Client: What is the target, and where does the binder sit?

Consultant: It is a bacterial DUF2190 family protein. The site spans strands and loops, with many acidic side chains among alanines, prolines and other residues.

Client: Here is the target sequence: MSAKYWQRGETIDYTPTDDLANGDVVDLATRIGVAGNDIPAGETGAVHVVGVFEIPKATGAVTVGQALYWDKAAENITTAAGSSPANTPAGWAVAAAGSSDATVLVKLLG

And here is the starting design, a minibinder of 66 residues in three helices: SSPQGRRAAEAMRRLMEARLRLNNNPGAQAWIRARYERWLRRVERGDPFAIRWFRSKLRRFERLQQ

Predicted complex (target, then binder):
């Protein structure tokens, strides 16, 4: 057998190097997660990698299905993939949002 | 509030304002500010986890400025 079932994977066990608060977006390089509780640095906690989350967004209209990115400096969702540094893929929009709407509903890539 | 908590809160306010300047959406700014304000109250009381969390935020932000 070349692979063994481990878990369902809606959450992952994650040991951060920096303290995380419940609801923090976790930058996993190729996708994001959301901390499920407060997780002190060096301790293992649950990070959501599946689901739809309401996250603050940059100005700009969003259509259903649109690819979305996490801007780690501004701490919001944007439609721009970015460069220097690139924004992290976050998921896609499950509902439209107007240009000035405060948040967007993001389906995580998980 | 403690003297250490007040100093940490002043630094956290500066971090919050620096991050808000990177935002162009007033509604998102309000969301982000509200989150920081909830944590600021804990920092002002000297809550050790809140202070460590803030320091983590500051370190990550400073790395992005490099």

Consultant: Every structure and binding effect we discuss comes from computation rather than measurement.

Client: What does W31F, in the binder's second helix, do?

Consultant: Predicted affinity falls. Binder Trp31 rests against target Glu54, Pro56 and Thr103, and the smaller phenylalanine no longer reaches Glu54. Nearby, binder Asn23 loses its hydrogen bonds and Ala28 leaves target Pro56, so the cost may be spread across the patch. The starting design remains the running best.

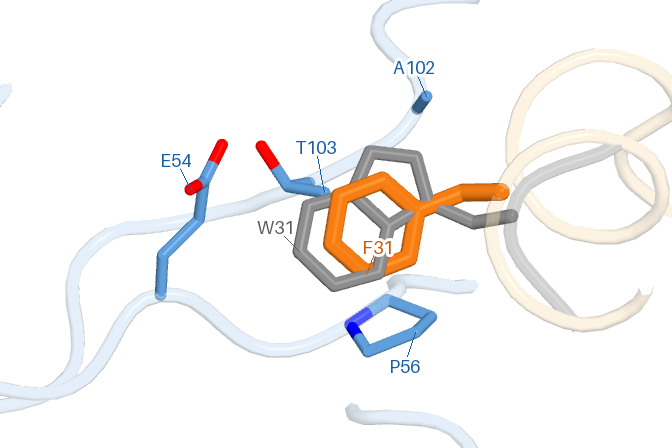
W31F beside target Glu54, Pro56 and Thr103, with the old side chain gray, the new one orange and target residues blue. These views use one predicted model apiece and draw its polar contacts as dashes; a bond that most other predictions lack is treated as absent in the text.

Client: How about G5D in the first helix, with N24D in the following loop?

Consultant: This design is predicted to bind more tightly and becomes the running best. Binder position 5 has no stable contact either way. Binder Asp24 hydrogen-bonds to target Thr59, as the asparagine does, and also nestles against it. A closer fit could explain the gain, but neither substitution is tested alone.

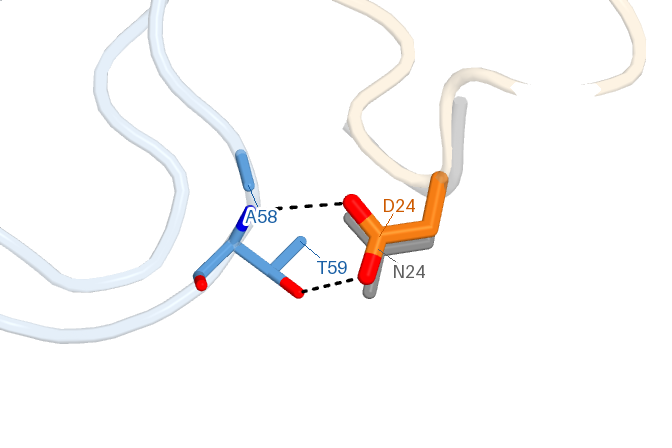
N24D next to target Ala58 and Thr59.

Client: With those carried forward, what about F61I and R63D in the third helix?

Consultant: The pair is inferior by the score. Binder Phe61 only grazes target Ala73, as Arg63 does target Asp18, and neither replacement holds a contact. Binder Leu22 and Leu64 also lose some packing. An acid near Asp18 is plausibly unwelcome, though its share is unclear.

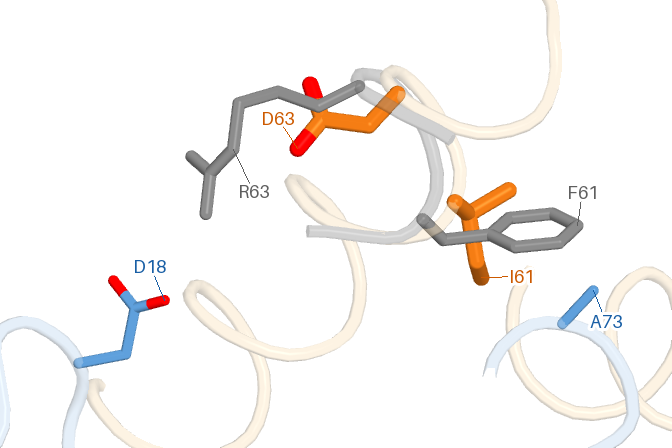
F61I and R63D with target Asp18 and Ala73.

Client: And F61H with R63I, at the same positions?

Consultant: That design is also predicted to bind worse. Both light contacts vanish, and binder Ser56 stops leaning on target Asp18. No acid is added here, so repulsion cannot explain both results. Arginine's positive charge, or phenylalanine's support of the helix, may matter more than those faint contacts suggest.

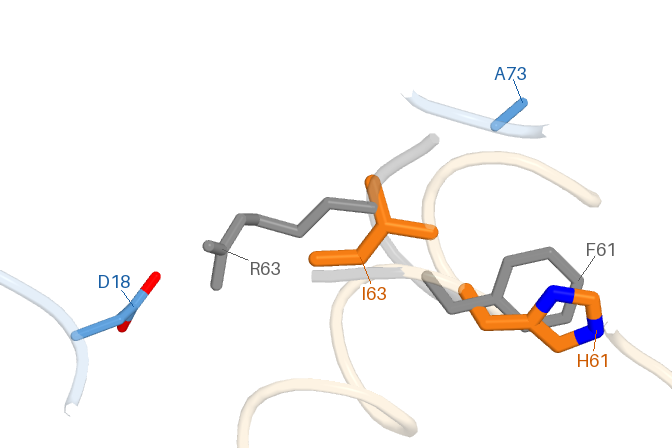
F61H and R63I with target Asp18 and Ala73.

Client: What happens with R19Q in the first helix and W53Q in the third?

Consultant: Predicted affinity falls sharply. Binder Arg19 forms a salt bridge with target Glu75 and hydrogen-bonds to the backbone of Lys72 and Ala73; glutamine reaches only Glu75, without the charge. At binder position 53, glutamine keeps the hydrogen bond to target Asp24 but no longer covers Leu20 and Ala21 as the broad ring does. Either loss could contribute.

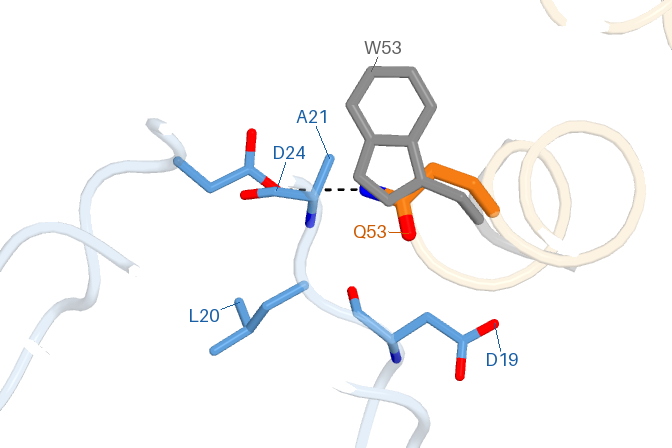
W53Q against target Asp19, Leu20, Ala21 and Asp24.

Client: And R19D together with W31L?

Consultant: This one is predicted to bind far more weakly. Binder Asp19 puts a negative charge beside target Glu75, while binder Leu31 merely brushes the patch that tryptophan covers. Binder Ala28 and Ile32 also come away from target Pro56. Repulsion and poorer packing probably add up.

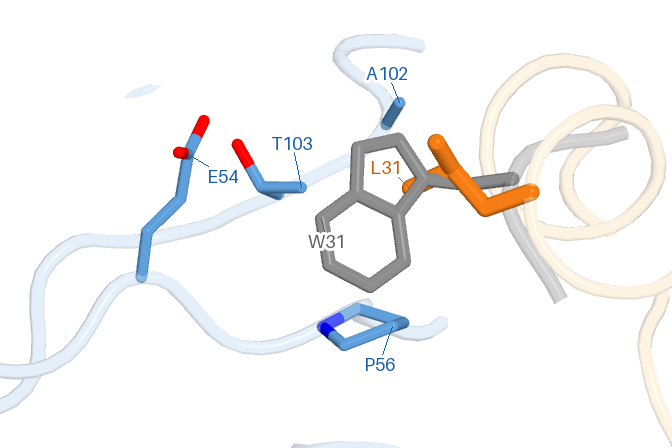
W31L near target Glu54, Pro56, Ala102 and Thr103.

Client: What about R19V together with W31F?

Consultant: Predicted affinity rises, and both substitutions enter the running best. Binder Val19 trades arginine's polar bonds for nonpolar contact with target Ala74 and Glu75, and binder Tyr36 now meets Glu75 too. Binder Phe31 lies on target Pro56 and Thr103. Since W31F alone is unfavorable in the starting design, valine is the likelier source of the gain, although the backgrounds differ.

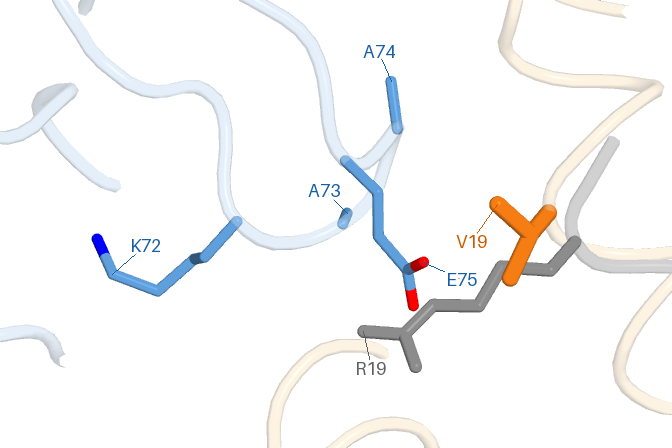
R19V beside target Lys72, Ala73, Ala74 and Glu75.

Client: How do D24E in the loop and S56T in the third helix fare?

Consultant: The design is predicted to bind more weakly. The longer glutamate loses the hydrogen bonds that binder Asp24 makes to target Thr59. Threonine still touches target Asp18 but lacks serine's hydrogen bonds to target Asp19. Both changes are chemically conservative, which suggests that these bonds depend on exact length and shape.

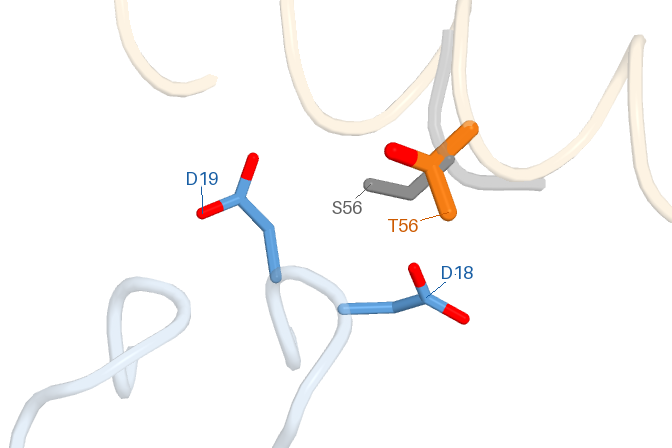
S56T with target Asp18 and Asp19.

Client: And L22Y, in the first helix, with S56A?

Consultant: It is inferior by the score. Binder Tyr22 meets the same target residues as leucine, Ala73 and Ala74, so its bulk finds no new partner. Binder Ala56 has no hydroxyl, and the hydrogen bonds to target Asp19 disappear. That is a plausible cost, though binder Val19 and Trp53 also shed some packing.

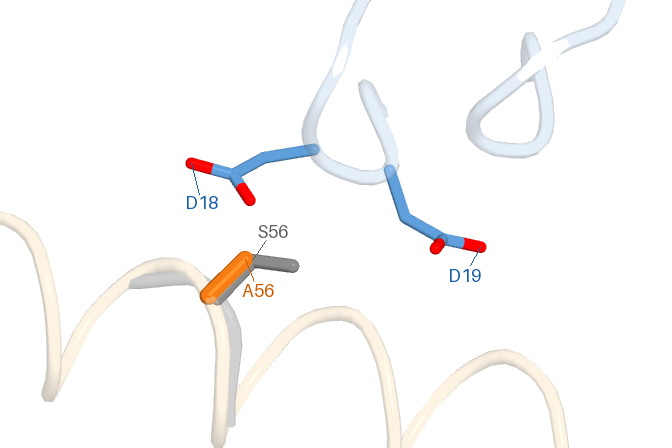
S56A with target Asp18 and Asp19.

Client: What does K57R do on its own, in the third helix?

Consultant: Predicted affinity is essentially unchanged, so the running best keeps lysine. Binder Lys57 pairs with target Glu75, and arginine bridges to both Glu75 and target Asp24. The added salt bridge brings no clear benefit, perhaps because pairing charges means giving up their contact with water.

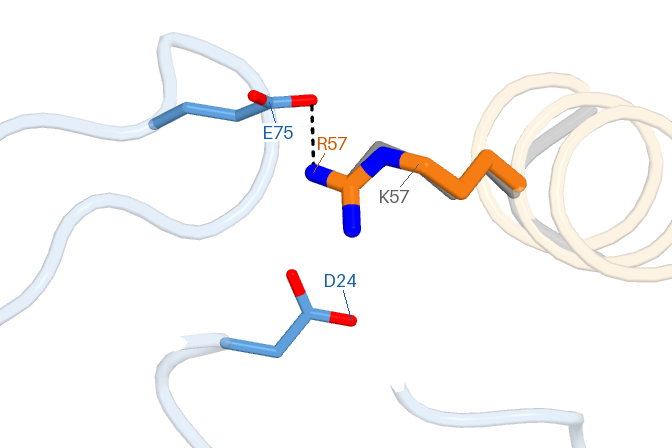
K57R with target Asp24 and Glu75.

Client: How about D24W, with R52N in the third helix?

Consultant: That design is predicted to bind worse. Tryptophan only skims target Thr59, without the aspartate's hydrogen bonds. Binder Asn52 gives up arginine's salt bridge to target Asp19, and binder Ser56 loses a hydrogen bond to the same residue. Polar contacts suffer at two separate spots, so the blame cannot be assigned to one.

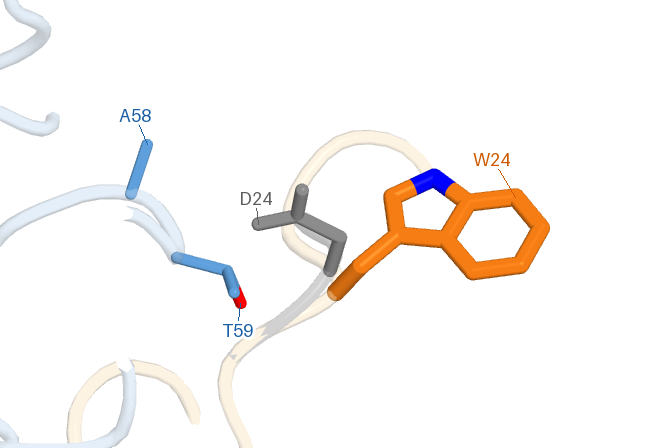
D24W next to target Ala58 and Thr59.

Client: What if K57R comes with I32S, in the second helix?

Consultant: The design is about level by the score, and neither substitution is kept. Serine loses most of binder Ile32's contact with target Pro56. Binder Arg57 again bridges target Asp24 and Glu75, while binder Arg60 gains bonds to target Lys72 and Glu75. Those polar gains may offset the lost packing.

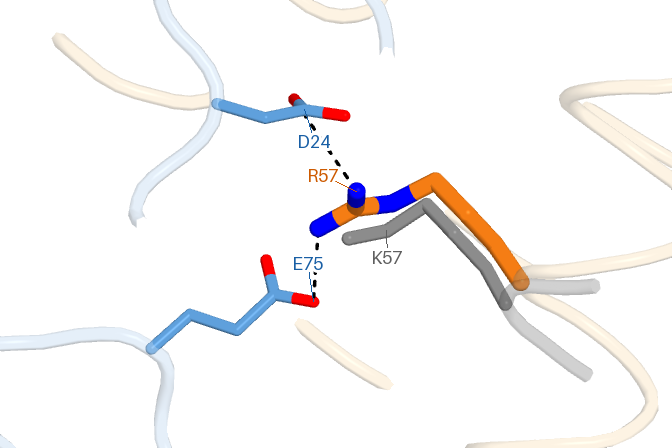
K57R beside target Asp24 and Glu75.

Client: And R42L, also in the second helix?

Consultant: It is predicted to bind better and becomes the running best. Binder Arg42 has a salt bridge with target Asp38, whereas leucine has no lasting contact with the target. Binder Phe31 shifts from target Pro56 to Ala102, and binder Trp53 loses some packing. These contacts don't explain the gain; an effect on the binder's own fold is one possibility.

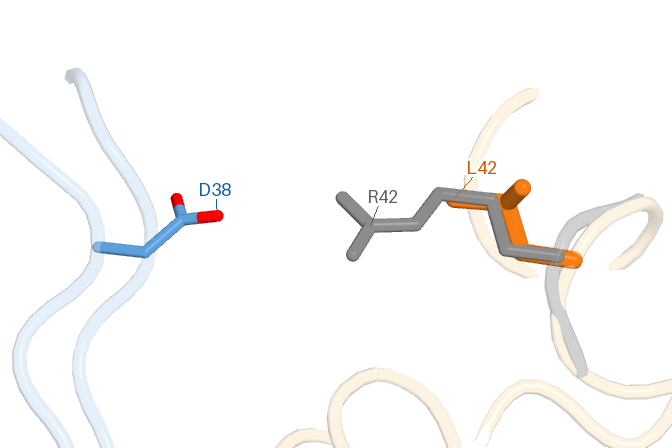
R42L near target Asp38.

Client: What does V19N do from there?

Consultant: Predicted affinity falls steeply. Asparagine hydrogen-bonds to target Glu75 but loses valine's packing against Ala74 and Glu75, and binder Tyr36 stops resting on Glu75. This single substitution suggests that nonpolar contact here is worth more than a hydrogen bond. The original arginine may supply some through its long hydrocarbon stem.

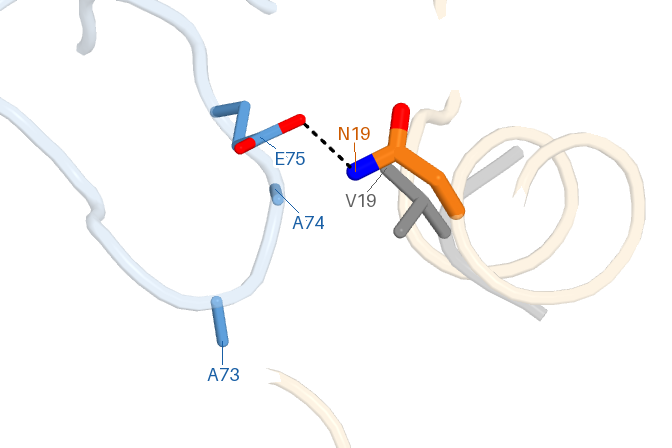
V19N beside target Ala73, Ala74 and Glu75.

Client: How about A28D in the second helix and L64Y in the third?

Consultant: The pair is far inferior by the score. Binder Asp28 gains contact with target Lys57 and a hydrogen bond to Asn76, but binder Ile32 leaves target Pro56 and binder Arg35 loses its bond to the backbone of target Asn22. Binder Tyr64 retains leucine's partners, target Lys72 and Ala73. Crowding a charge into alanine's place seems the likelier problem, though it isn't isolated.

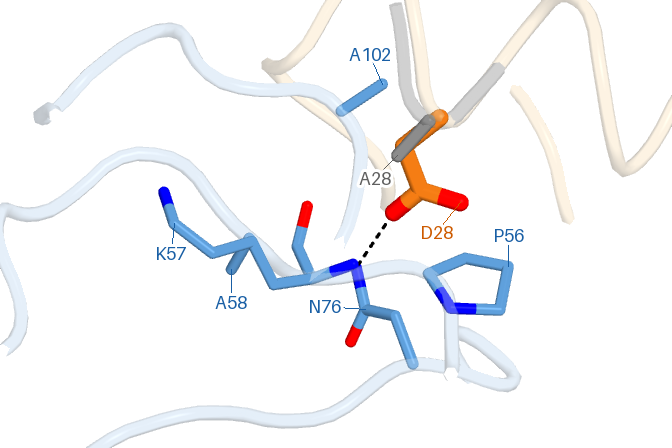
A28D among target Pro56, Lys57 and Asn76.

Client: And N25L, in the loop, with A28L?

Consultant: This design is predicted to bind much worse. It has no reliable placement on the target, so its contacts cannot be described. In the running best, binder Asn25 hydrogen-bonds to the backbone of target Lys57 and Asp101, and binder Ala28 sits against Pro56. A leucine side chain cannot make those bonds, and may be too large for position 28.

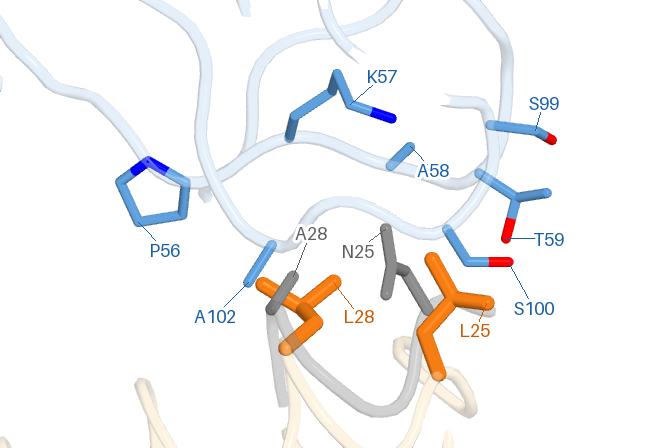
N25L and A28L with target Pro56, Lys57, Ala58 and Thr59.

Client: What about F49N and L64Q, toward opposite ends of the third helix?

Consultant: Predicted affinity falls a long way. Binder Phe49 spreads over target Asp19, Asp38, Ile39 and Pro40, and asparagine holds none of them. Binder Gln64 keeps target Lys72 but loses Ala73. Both substitutions replace nonpolar surface with an amide, which probably loosens the helix's hold at each end.

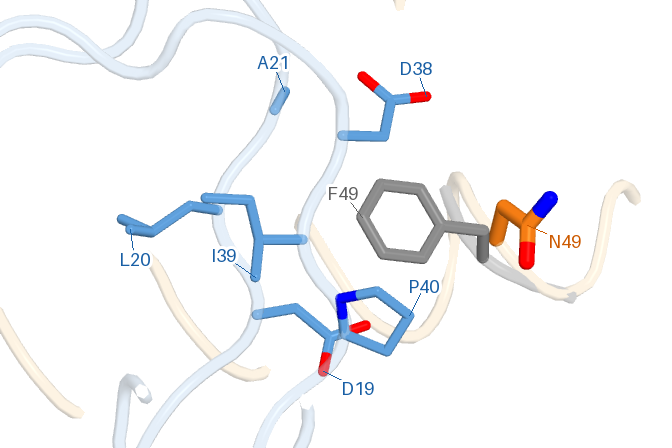
F49N near target Asp19, Asp38, Ile39 and Pro40.

Client: And S56R with L64Q?

Consultant: It is predicted to bind much more weakly. Binder Arg56 gains a salt bridge to target Asp24 but loses serine's bond to the side chain of target Asp19. Binder Gln64 now has no stable contact, and binder Arg63 loses its bridge to target Asp18. L64Q appears in two large declines, which casts suspicion on it without separating it from its partners.

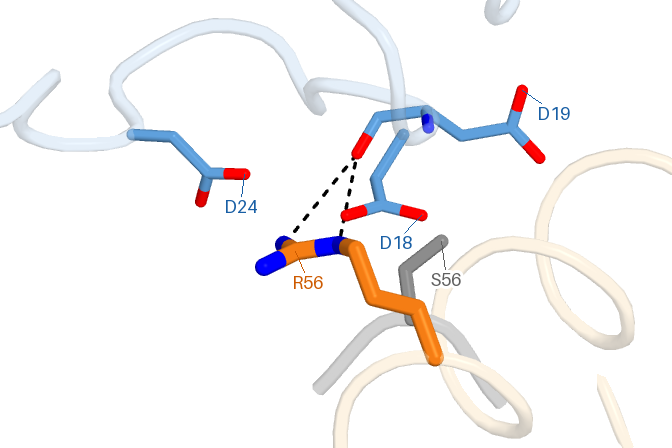
S56R with target Asp18, Asp19 and Asp24.

Client: Which design is best overall?

Consultant: The one carrying G5D, R19V, N24D, W31F and R42L. It is predicted to bind far more tightly than the start, and its interface is modelled with confidence. Its sequence is: SSPQDRRAAEAMRRLMEAVLRLNDNPGAQAFIRARYERWLRLVERGDPFAIRWFRSKLRRFERLQQ

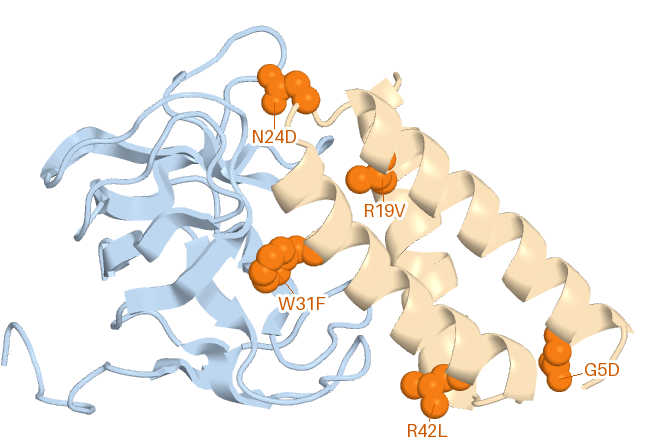
The final complex, with the target pale blue, the binder pale orange and side chains that differ from the start as orange spheres.

Client: So what does this target want from a binder?

Consultant: The predictions favor nonpolar packing, even at this acidic site. That means binder Val19, Leu22 and Leu64 along the target stretch from Lys72 to Glu75, and a small Ala28 against target Pro56. They also favor aromatic rings: binder Phe31 by target Thr103, Phe49 by target Ile39 and Pro40, and Trp53 over target Leu20 and Ala21.

For hydrogen bonds, they favor short side chains: binder Asp24 at target Thr59, binder Asn25 at the target backbone, and binder Ser56 at target Asp19. Basic binder residues, including Arg35, Arg52, Lys57 and Arg63, pair with target acids, but extra salt bridges do not reliably raise predicted affinity.

The predictions argue against a short polar or acidic side chain at binder position 19, bulk or charge at 28, larger residues at 24 or 56, and amides at 49, 53 or 64. The evidence is most direct for position 19, since most of the rest comes from paired substitutions.